Substitutions in a minibinder against a Limosilactobacillus reuteri toxin

The target is a toxin from Limosilactobacillus reuteri.

Target sequence: MGDGDILLNPSVSNTKMYETLQEEIAHYDTTVGDIVTEDTIDSRKQEHRARSLAMTRAVSLDKLIYCHNHGLWELDEIADYCNVDVEYLTDAINNYRVKRGLTFAYKGYRFDLRKNVKIEKI

Starting binder, the initial template: SNEEELKLILYELLLFATRQMGIDPLEEIEEKVEDVDEDMTLGDVIQIVVDFMFAKGAKDRQLRKFFPLAIKLLRVAREEALRNQ

In silico complex, binder last:
Amino acid sequence: MGDGDILLNPSVSNTKMYETLQEEIAHYDTTVGDIVTEDTIDSRKQEHRARSLAMTRAVSLDKLIYCHNHGLWELDEIADYCNVDVEYLTDAINNYRVKRGLTFAYKGYRFDLRKNVKIEKI
Amino acid sequence: SNEEELKLILYELLLFATRQMGIDPLEEIEEKVEDVDEDMTLGDVIQIVVDFMFAKGAKDRQLRKFFPLAIKLLRVAREEALRNQ
């Protein structure tokens, strides 16, 4: 179904609507905001930027830290907390691997993404 | 000003959300509206409302009323902004 049909389709889940909302926010910020104005030469590059931004907002590092600290350690538990499906969560984790690398530090935590999401307080 | 327009939008959206949830958080709404600043976008405002609804335990029925509204608002706003560039 196209984008115009998502709002009328009763089978569309709240997680899918939330994912769509995050992508719409990211599109607004990357096409209207200053993020786009400097070097916008390829519409596929713009779509990848918007998708990447949407994933980092929907599955933020702060949410991953929260899950770690509150016993939400399985992918399905993390996805439920973030209000996304597991496939989306997996894509978001892969996006972090590309953008930040397989291991990195954030807010006093070490992230290790080599297999799953592994977080340790530093 | 952009800040004043976003404050009005946030106020209206929070009122909508709280009525759907049957809560009366007027003071909390006013505090969130006061936190809007000049660097915020419509996307930031909508994210504030989403976070508020999740924090207050919004049910699927309530989210189904808000999410389509927010999506339509963003699409219309983006189309208008692009048309005027």
């Amino acid at each position: 179904m196209g984008d115009g049909d998502i709002l009328l389709n009763p089978s569309v889940s709240n997680t899918k609507m939330y994912e769509t909302l995050q992508e719409e926010i990211a599109h607004y910020d990357t096409t209207v905001g200053d993020i786009v104005t400097e070097d916008t030469i390829d519409s596929r590059k713009q779509e990848h930027r918007a998708r990447s931004l949407a994933m980092t907002r929907a599955v933020s590092l702060d949410k991953l830290i929260y899950c770690h600290n509150h016993g939400l350690w399985e992918l399905d538990e993390i996805a439920d907390y973030c209000n996304v499906d597991v496939e989306y969560l997996t894509d978001a984790i892969n996006n972090y691997r590309v953008k930040r690398g397989l291991t990195f530090a954030y807010k006093g935590y070490r992230f290790d993404l080599r297999k799953n999401v592994k977080i340790e307080k530093i | 000003s952009n800040e004043e327009e976003l404050k009005l939008i946030l106020y209206e959206l929070l009122l909508f959300a709280t009525r759907q949830m049957g809560i009366d958080p007027l003071e909390e709404i006013e505090e969130k509206v006061e936190d809007v600043d000049e660097d915020m976008t419509l996307g930031d405002v909508i994210q504030i409302v989403v976070d508020f609804m999740f924090a207050k335990g919004a049910k699927d029925r309530q989210l189904r009323k808000f999410f389509p509204l927010a999506i339509k608002l963003l699409r219309v706003a983006r189309e208008e902004a692009l048309r005027n560039q």

None of these binders has been made or assayed; all structures and binding effects are predictions.

As long as Arg78Gln is included, the binder is predicted to track the template closely. Arg78, in binder helix 4, lies against target His27, Tyr28 and Val32. Glutamine keeps the Tyr28 contact and hydrogen-bonds to target His27 and Thr31, suggesting that a long, neutral polar side chain can stand in for arginine. The template is unchanged.

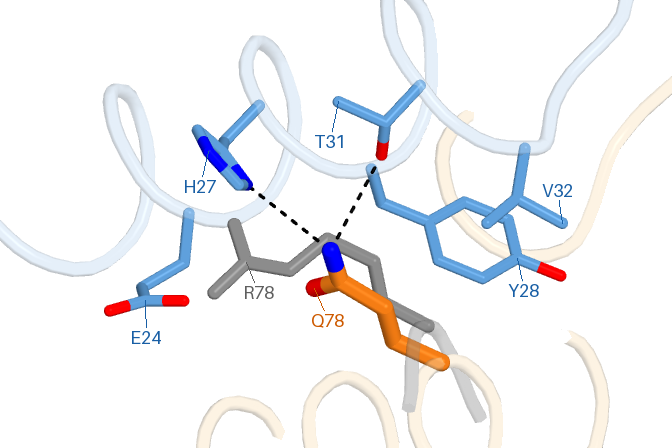
Arg78Gln, with the old side chain in gray, the new one in orange, and target Glu24, His27, Tyr28, Thr31 and Val32 in blue. Dashes in these pictures mark polar contacts in a single prediction; the text goes by what most predictions agree on, which may be fewer bonds.

For Arg78Ile, the prediction is sharply reduced binding. The variant cannot be placed reliably on the target. Since glutamine is tolerated, lost charge is an unlikely cause; a short, β-branched side chain may suit this helical site poorly. Arg78 stays.

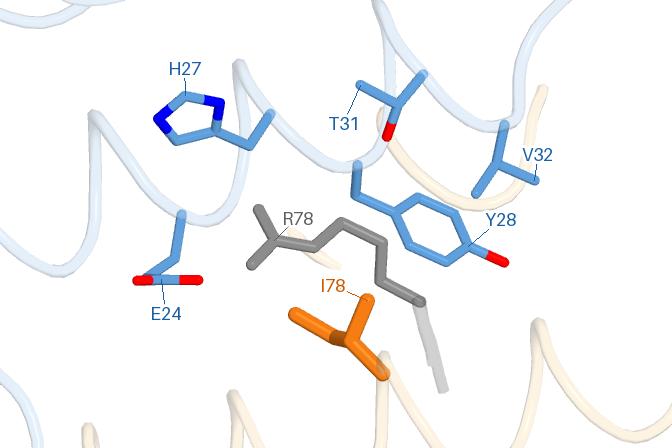
Arg78Ile, overlaid on the template pose, with target Glu24, His27, Tyr28, Thr31 and Val32.

It would seem that Gly43Ile leaves predicted affinity far lower. Gly43, in binder helix 3, only grazes target Ile25 and Tyr28, and the variant has no dependable binding geometry. Glycine probably permits a close approach that a bulky side chain obstructs, and it is retained.

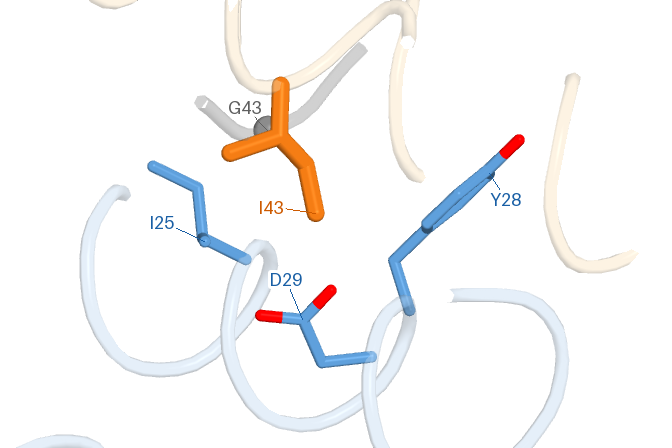
Gly43Ile with target Ile25, Tyr28 and Asp29.

The expected effect of Phe54Asn + Asp60Val on affinity is detrimental. Phe54, in helix 3, rests against target Tyr18 and Asn83, whereas asparagine finds no lasting partner. In helix 4, Val60 still touches target Asn14 but lacks the hydrogen bonds Asp60 makes to it. Either loss could be responsible, and neither substitution is kept.

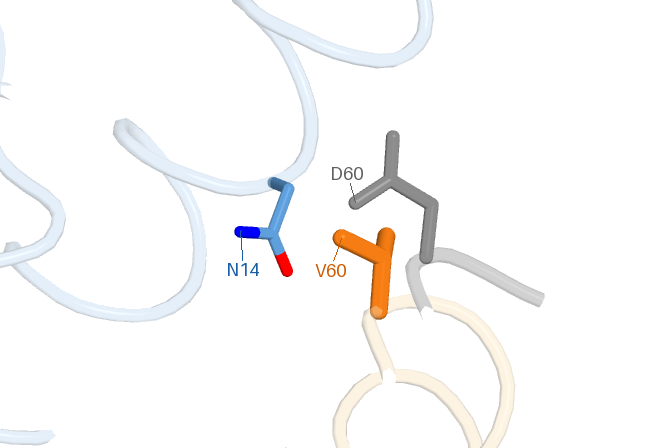
Asp60Val with target Asn14.

The Phe67Leu change seems to hurt modelled binding. Phe67, in helix 4, spans target Met17, Tyr18 and Leu21, while leucine reaches only Met17. The smaller side chain apparently covers too little of this hydrophobic patch, and a new salt bridge between binder Asp44 and target Arg57 does not compensate. The template stands.

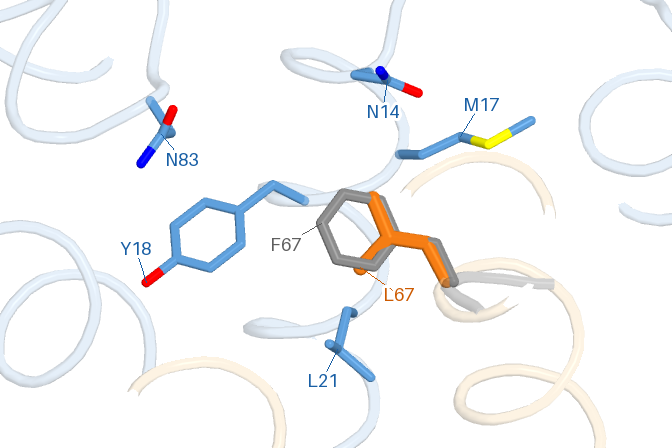
Phe67Leu with target Asn14, Met17, Tyr18, Leu21 and Asn83.

With Arg75Tyr included, the binder is expected to roughly match the template. Arg75, in helix 4, forms a salt bridge with target Glu24 and a hydrogen bond to the Asp3 backbone; tyrosine makes no persistent contact. Those interactions may contribute little, or gains elsewhere, including a hydrogen bond from binder Arg78 to target Gln46, may offset them. Arg75 is kept.

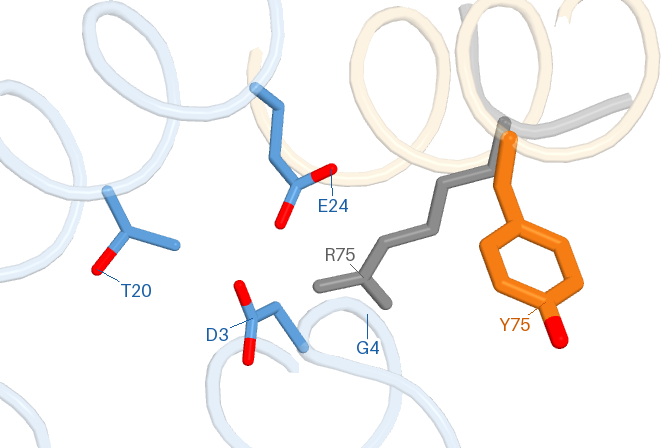
Arg75Tyr with target Asp3, Gly4, Thr20 and Glu24.

For Gln85Val, the prediction is enhanced binding. At the binder's C-terminus, glutamine merely brushes target Thr31, whereas valine settles against target Ile35 and Ile41, plausibly giving the chain end a hydrophobic anchor. Binder Ala77 also gains contact with target Tyr28, and binder Arg78 hydrogen-bonds to target His27. This variant becomes the template.

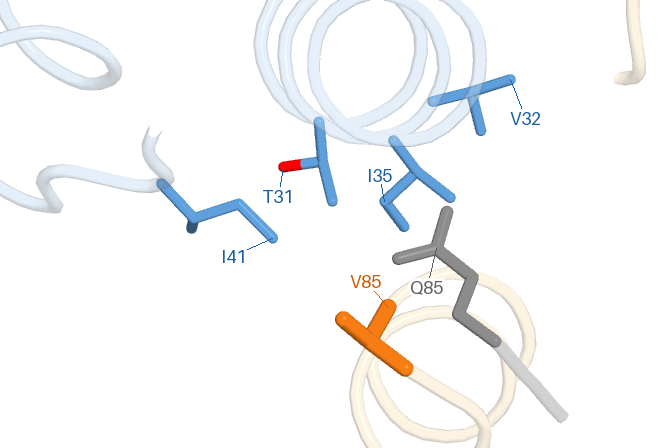
Gln85Val with target Thr31, Val32, Ile35 and Ile41.

It would seem that Gln47Leu leaves computed affinity higher. This helix 3 position gives up a hydrogen bond to target Gln22 and instead packs against target Ile25 and Arg57. Burying nonpolar surface is probably worth more here than a hydrogen bond for which water competes. Leu47 is carried forward.

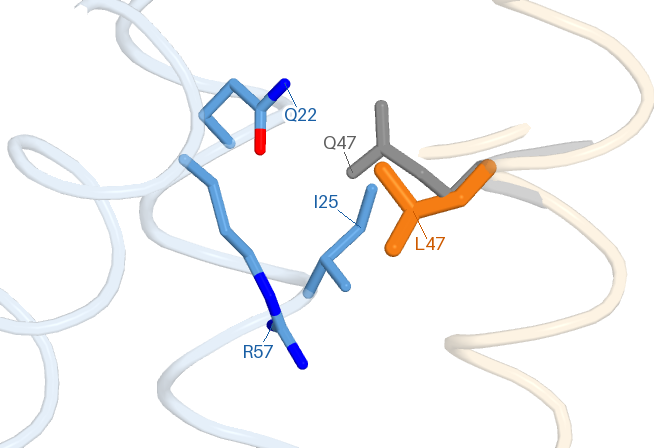
Gln47Leu with target Gln22, Ile25 and Arg57.

The predicted effect of Ala77Ser on affinity is strongly detrimental. Ala77, in helix 4, sits against target Tyr28, which serine scarcely reaches. Binder Arg78 also loses hydrogen bonds to target Thr31 and Gln46, and binder Leu82 shifts from target Ile41 to Ile35. Serine, more polar and less helix-favoring, may unsettle this end of the helix. Ala77 stays.

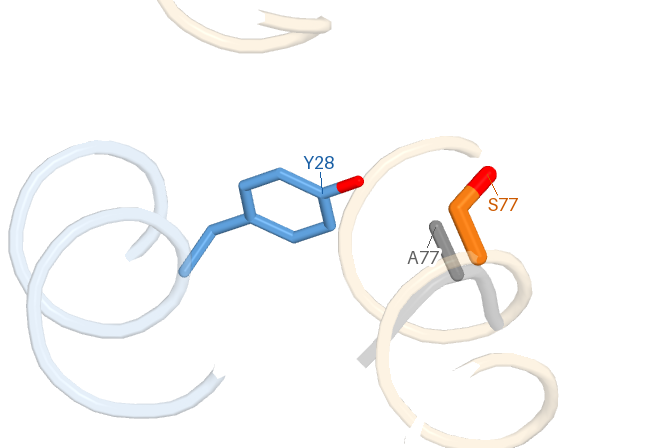
Ala77Ser with target Tyr28.

The Phe67Tyr + Ala81Leu change seems to help predicted binding. Tyr67 preserves the ring's contacts with target Met17, Tyr18 and Leu21 and adds a hydrogen bond to target Asn83. Further along helix 4, Ala81 only skims target Ile35, while leucine lies against target Tyr28 and Thr31. Binder Arg64 gains a hydrogen bond to target Asn14, and binder Arg75 a salt bridge with target Asp3. The credit cannot be divided between the substitutions, and both enter the template.

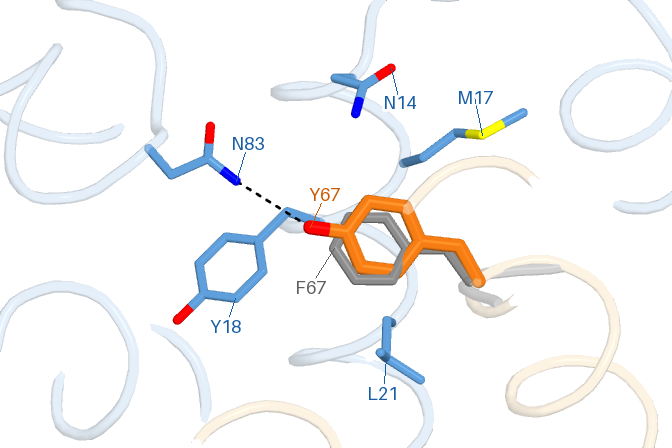
Phe67Tyr with target Asn14, Met17, Tyr18, Leu21 and Asn83.

As long as Arg75Trp is included, the binder is predicted to fall far short of the template. Arg75 now pairs with target Asp3 and Glu24, and tryptophan yields no well-defined complex. Given the earlier tolerance of tyrosine, the larger indole may not fit, or the salt bridges may matter more in this template. Arg75 remains.

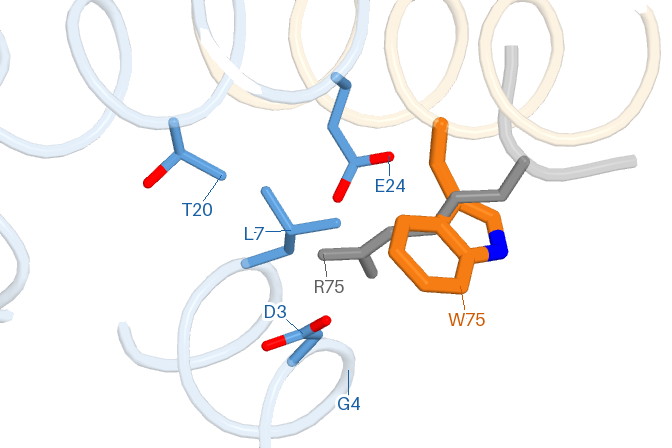
Arg75Trp, overlaid on the template pose, with target Asp3, Gly4, Leu7, Thr20 and Glu24.

For Ala77Ser in the current template, the prediction is essentially unchanged binding. Serine now holds the contact with target Tyr28 as alanine does. The template has since acquired Tyr67 and Leu81, which may steady the interface enough to absorb a previously costly substitution. Serine is not adopted.

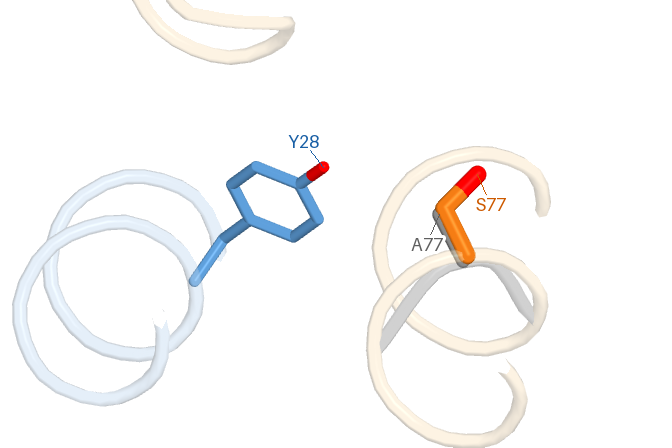
Ala77Ser beside target Tyr28.

It would seem that Ala70Lys leaves modelled affinity much lower. Ala70, in helix 4, faces target Leu21, and the lysine variant has no credible placement. A long, charged side chain probably finds neither room nor a counter-charge at this hydrophobic spot. Ala70 is retained.

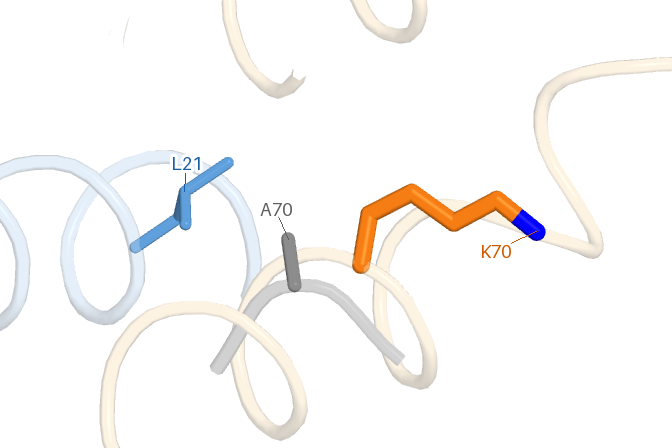
Ala70Lys, overlaid on the template pose, with target Leu21.

The computed effect of Arg78Thr on affinity is severely detrimental. Arg78 here lies along target His27, Tyr28 and Thr31 and hydrogen-bonds to Thr31 and Gln46; with threonine, the binding mode is uncertain. Threonine is polar like glutamine but β-branched like isoleucine, so reach or helix compatibility appears to matter more than polarity alone. The template keeps arginine.

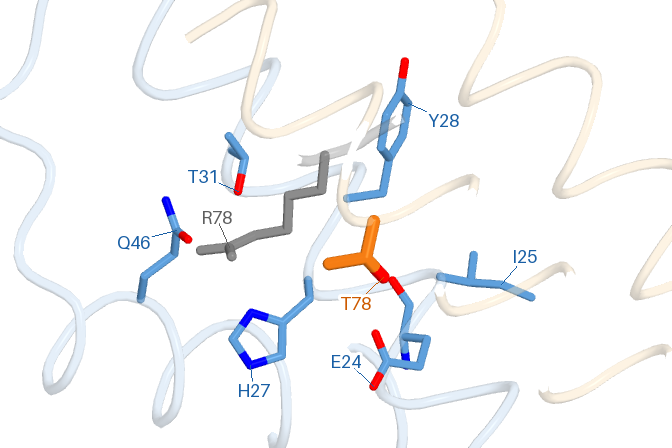
Arg78Thr, overlaid on the template pose, with target Glu24, Ile25, His27, Tyr28, Thr31 and Gln46.

The Asp60Glu + Leu74Glu change seems to hurt predicted binding greatly. Glu60 preserves the contacts with target Asn14. Leu74, in helix 4, meets target Glu24, Ile25 and Tyr28, and glutamate loses Tyr28. Binder Leu42 also leaves that ring, and binder Thr41 loses its hydrogen bond to target Asp29. A carboxylate in a largely nonpolar site beside target Glu24 is the likelier cause, although no variant isolates it. Both substitutions are dropped.

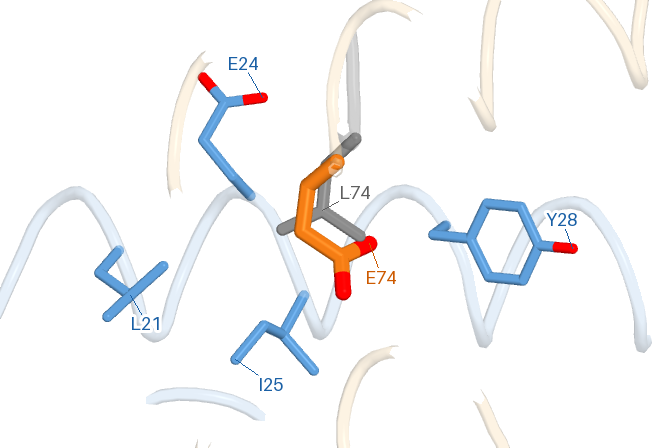
Leu74Glu with target Leu21, Glu24, Ile25 and Tyr28.

With Arg64Val + Tyr67Met included, the binder is expected to underperform the template. Arg64, in helix 4, hydrogen-bonds to target Asn14 and to the backbone of target loop residues Pro10 and Val12, whereas valine hardly reaches Asn14. Met67 still covers target Met17, Tyr18 and Leu21 but loses the hydrogen bond to Asn83. Lost polar contacts at either position could explain the decline, and the template is unchanged.

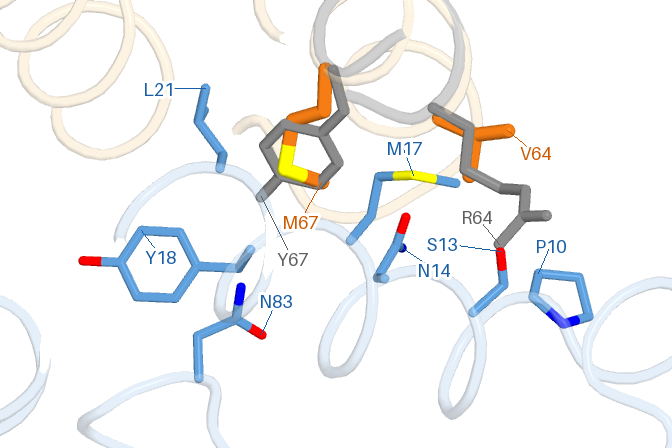
Arg64Val + Tyr67Met with target Pro10, Ser13, Asn14, Met17, Tyr18, Leu21 and Asn83.

For Leu81Phe, the prediction is reduced binding. The side chain moves from target Tyr28 and Thr31 to Val32 and Ile35. Binder Arg78 loses its hydrogen bond to target Gln46, and binder Arg75 its salt bridge with target Asp3. The rigid ring may fit poorly where leucine sits and so displace the helix. Leu81 stays.

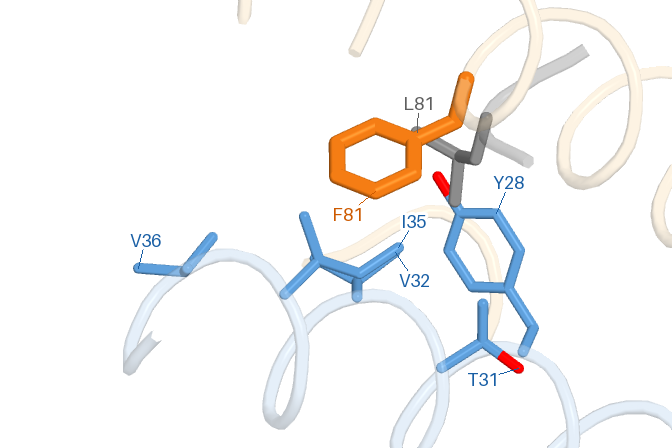
Leu81Phe with target Tyr28, Thr31, Val32, Ile35 and Val36.

It would seem that Asp60Ala leaves predicted affinity about where it was. Alanine no longer packs against target Asn14, and binder Val85 slips off target Ile41, but the backbone hydrogen bond to Asn14 survives. The carboxylate therefore appears dispensable in this template. Asp60 is kept.

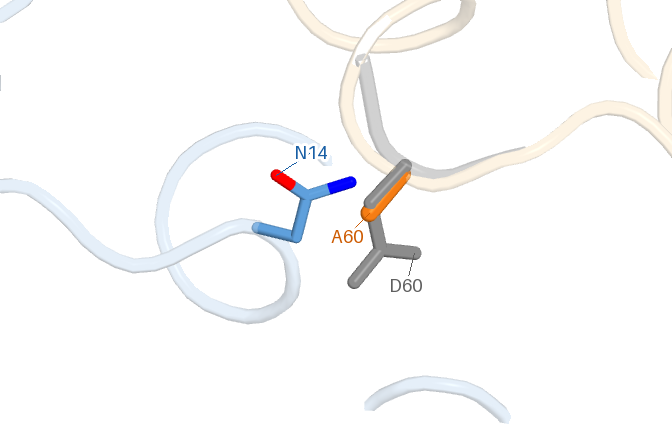
Asp60Ala with target Asn14.

The best design overall carries Gln47Leu + Phe67Tyr + Ala81Leu + Gln85Val. It is predicted to bind far better than the starting binder, and its interface is modelled with confidence.

Final sequence: SNEEELKLILYELLLFATRQMGIDPLEEIEEKVEDVDEDMTLGDVILIVVDFMFAKGAKDRQLRKFYPLAIKLLRVAREELLRNV

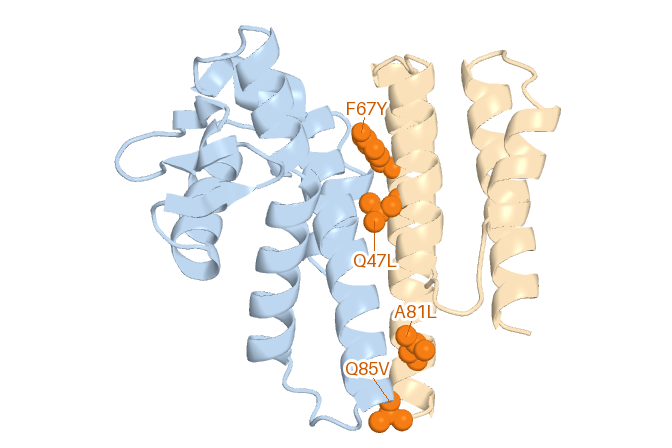
The final complex, with the target in pale blue, the binder in pale orange and the side chains that differ from the start as orange spheres.

The predictions favor a binder whose helices 3 and 4 cover the target's hydrophobic stripe of Met17, Tyr18, Leu21, Ile25 and Tyr28. Binder Ile46, Phe54, Ile71 and Leu74 supply much of that surface, which is best extended by aliphatic side chains: leucine at 47, and valine at 85 against target Ile35 and Ile41. Tyrosine at 67 and leucine at 81 are favored as a pair. Around this core, binder Arg64 reaches the target's loop backbone, Arg75 meets its acidic residues, and position 78 suits a long polar side chain such as arginine or glutamine. Position 60 tolerates alanine, and positions 43, 70 and 77 appear best kept small.

The predictions disfavor bulk or charge like that of Ile43 and Lys70, β-branched residues at 78, tryptophan at 75, leucine at 67 and phenylalanine at 81. Serine at 77 is at best neutral. On the weaker evidence of paired substitutions, they also argue against an acid at 74 and against giving up binder Phe54 or Arg64.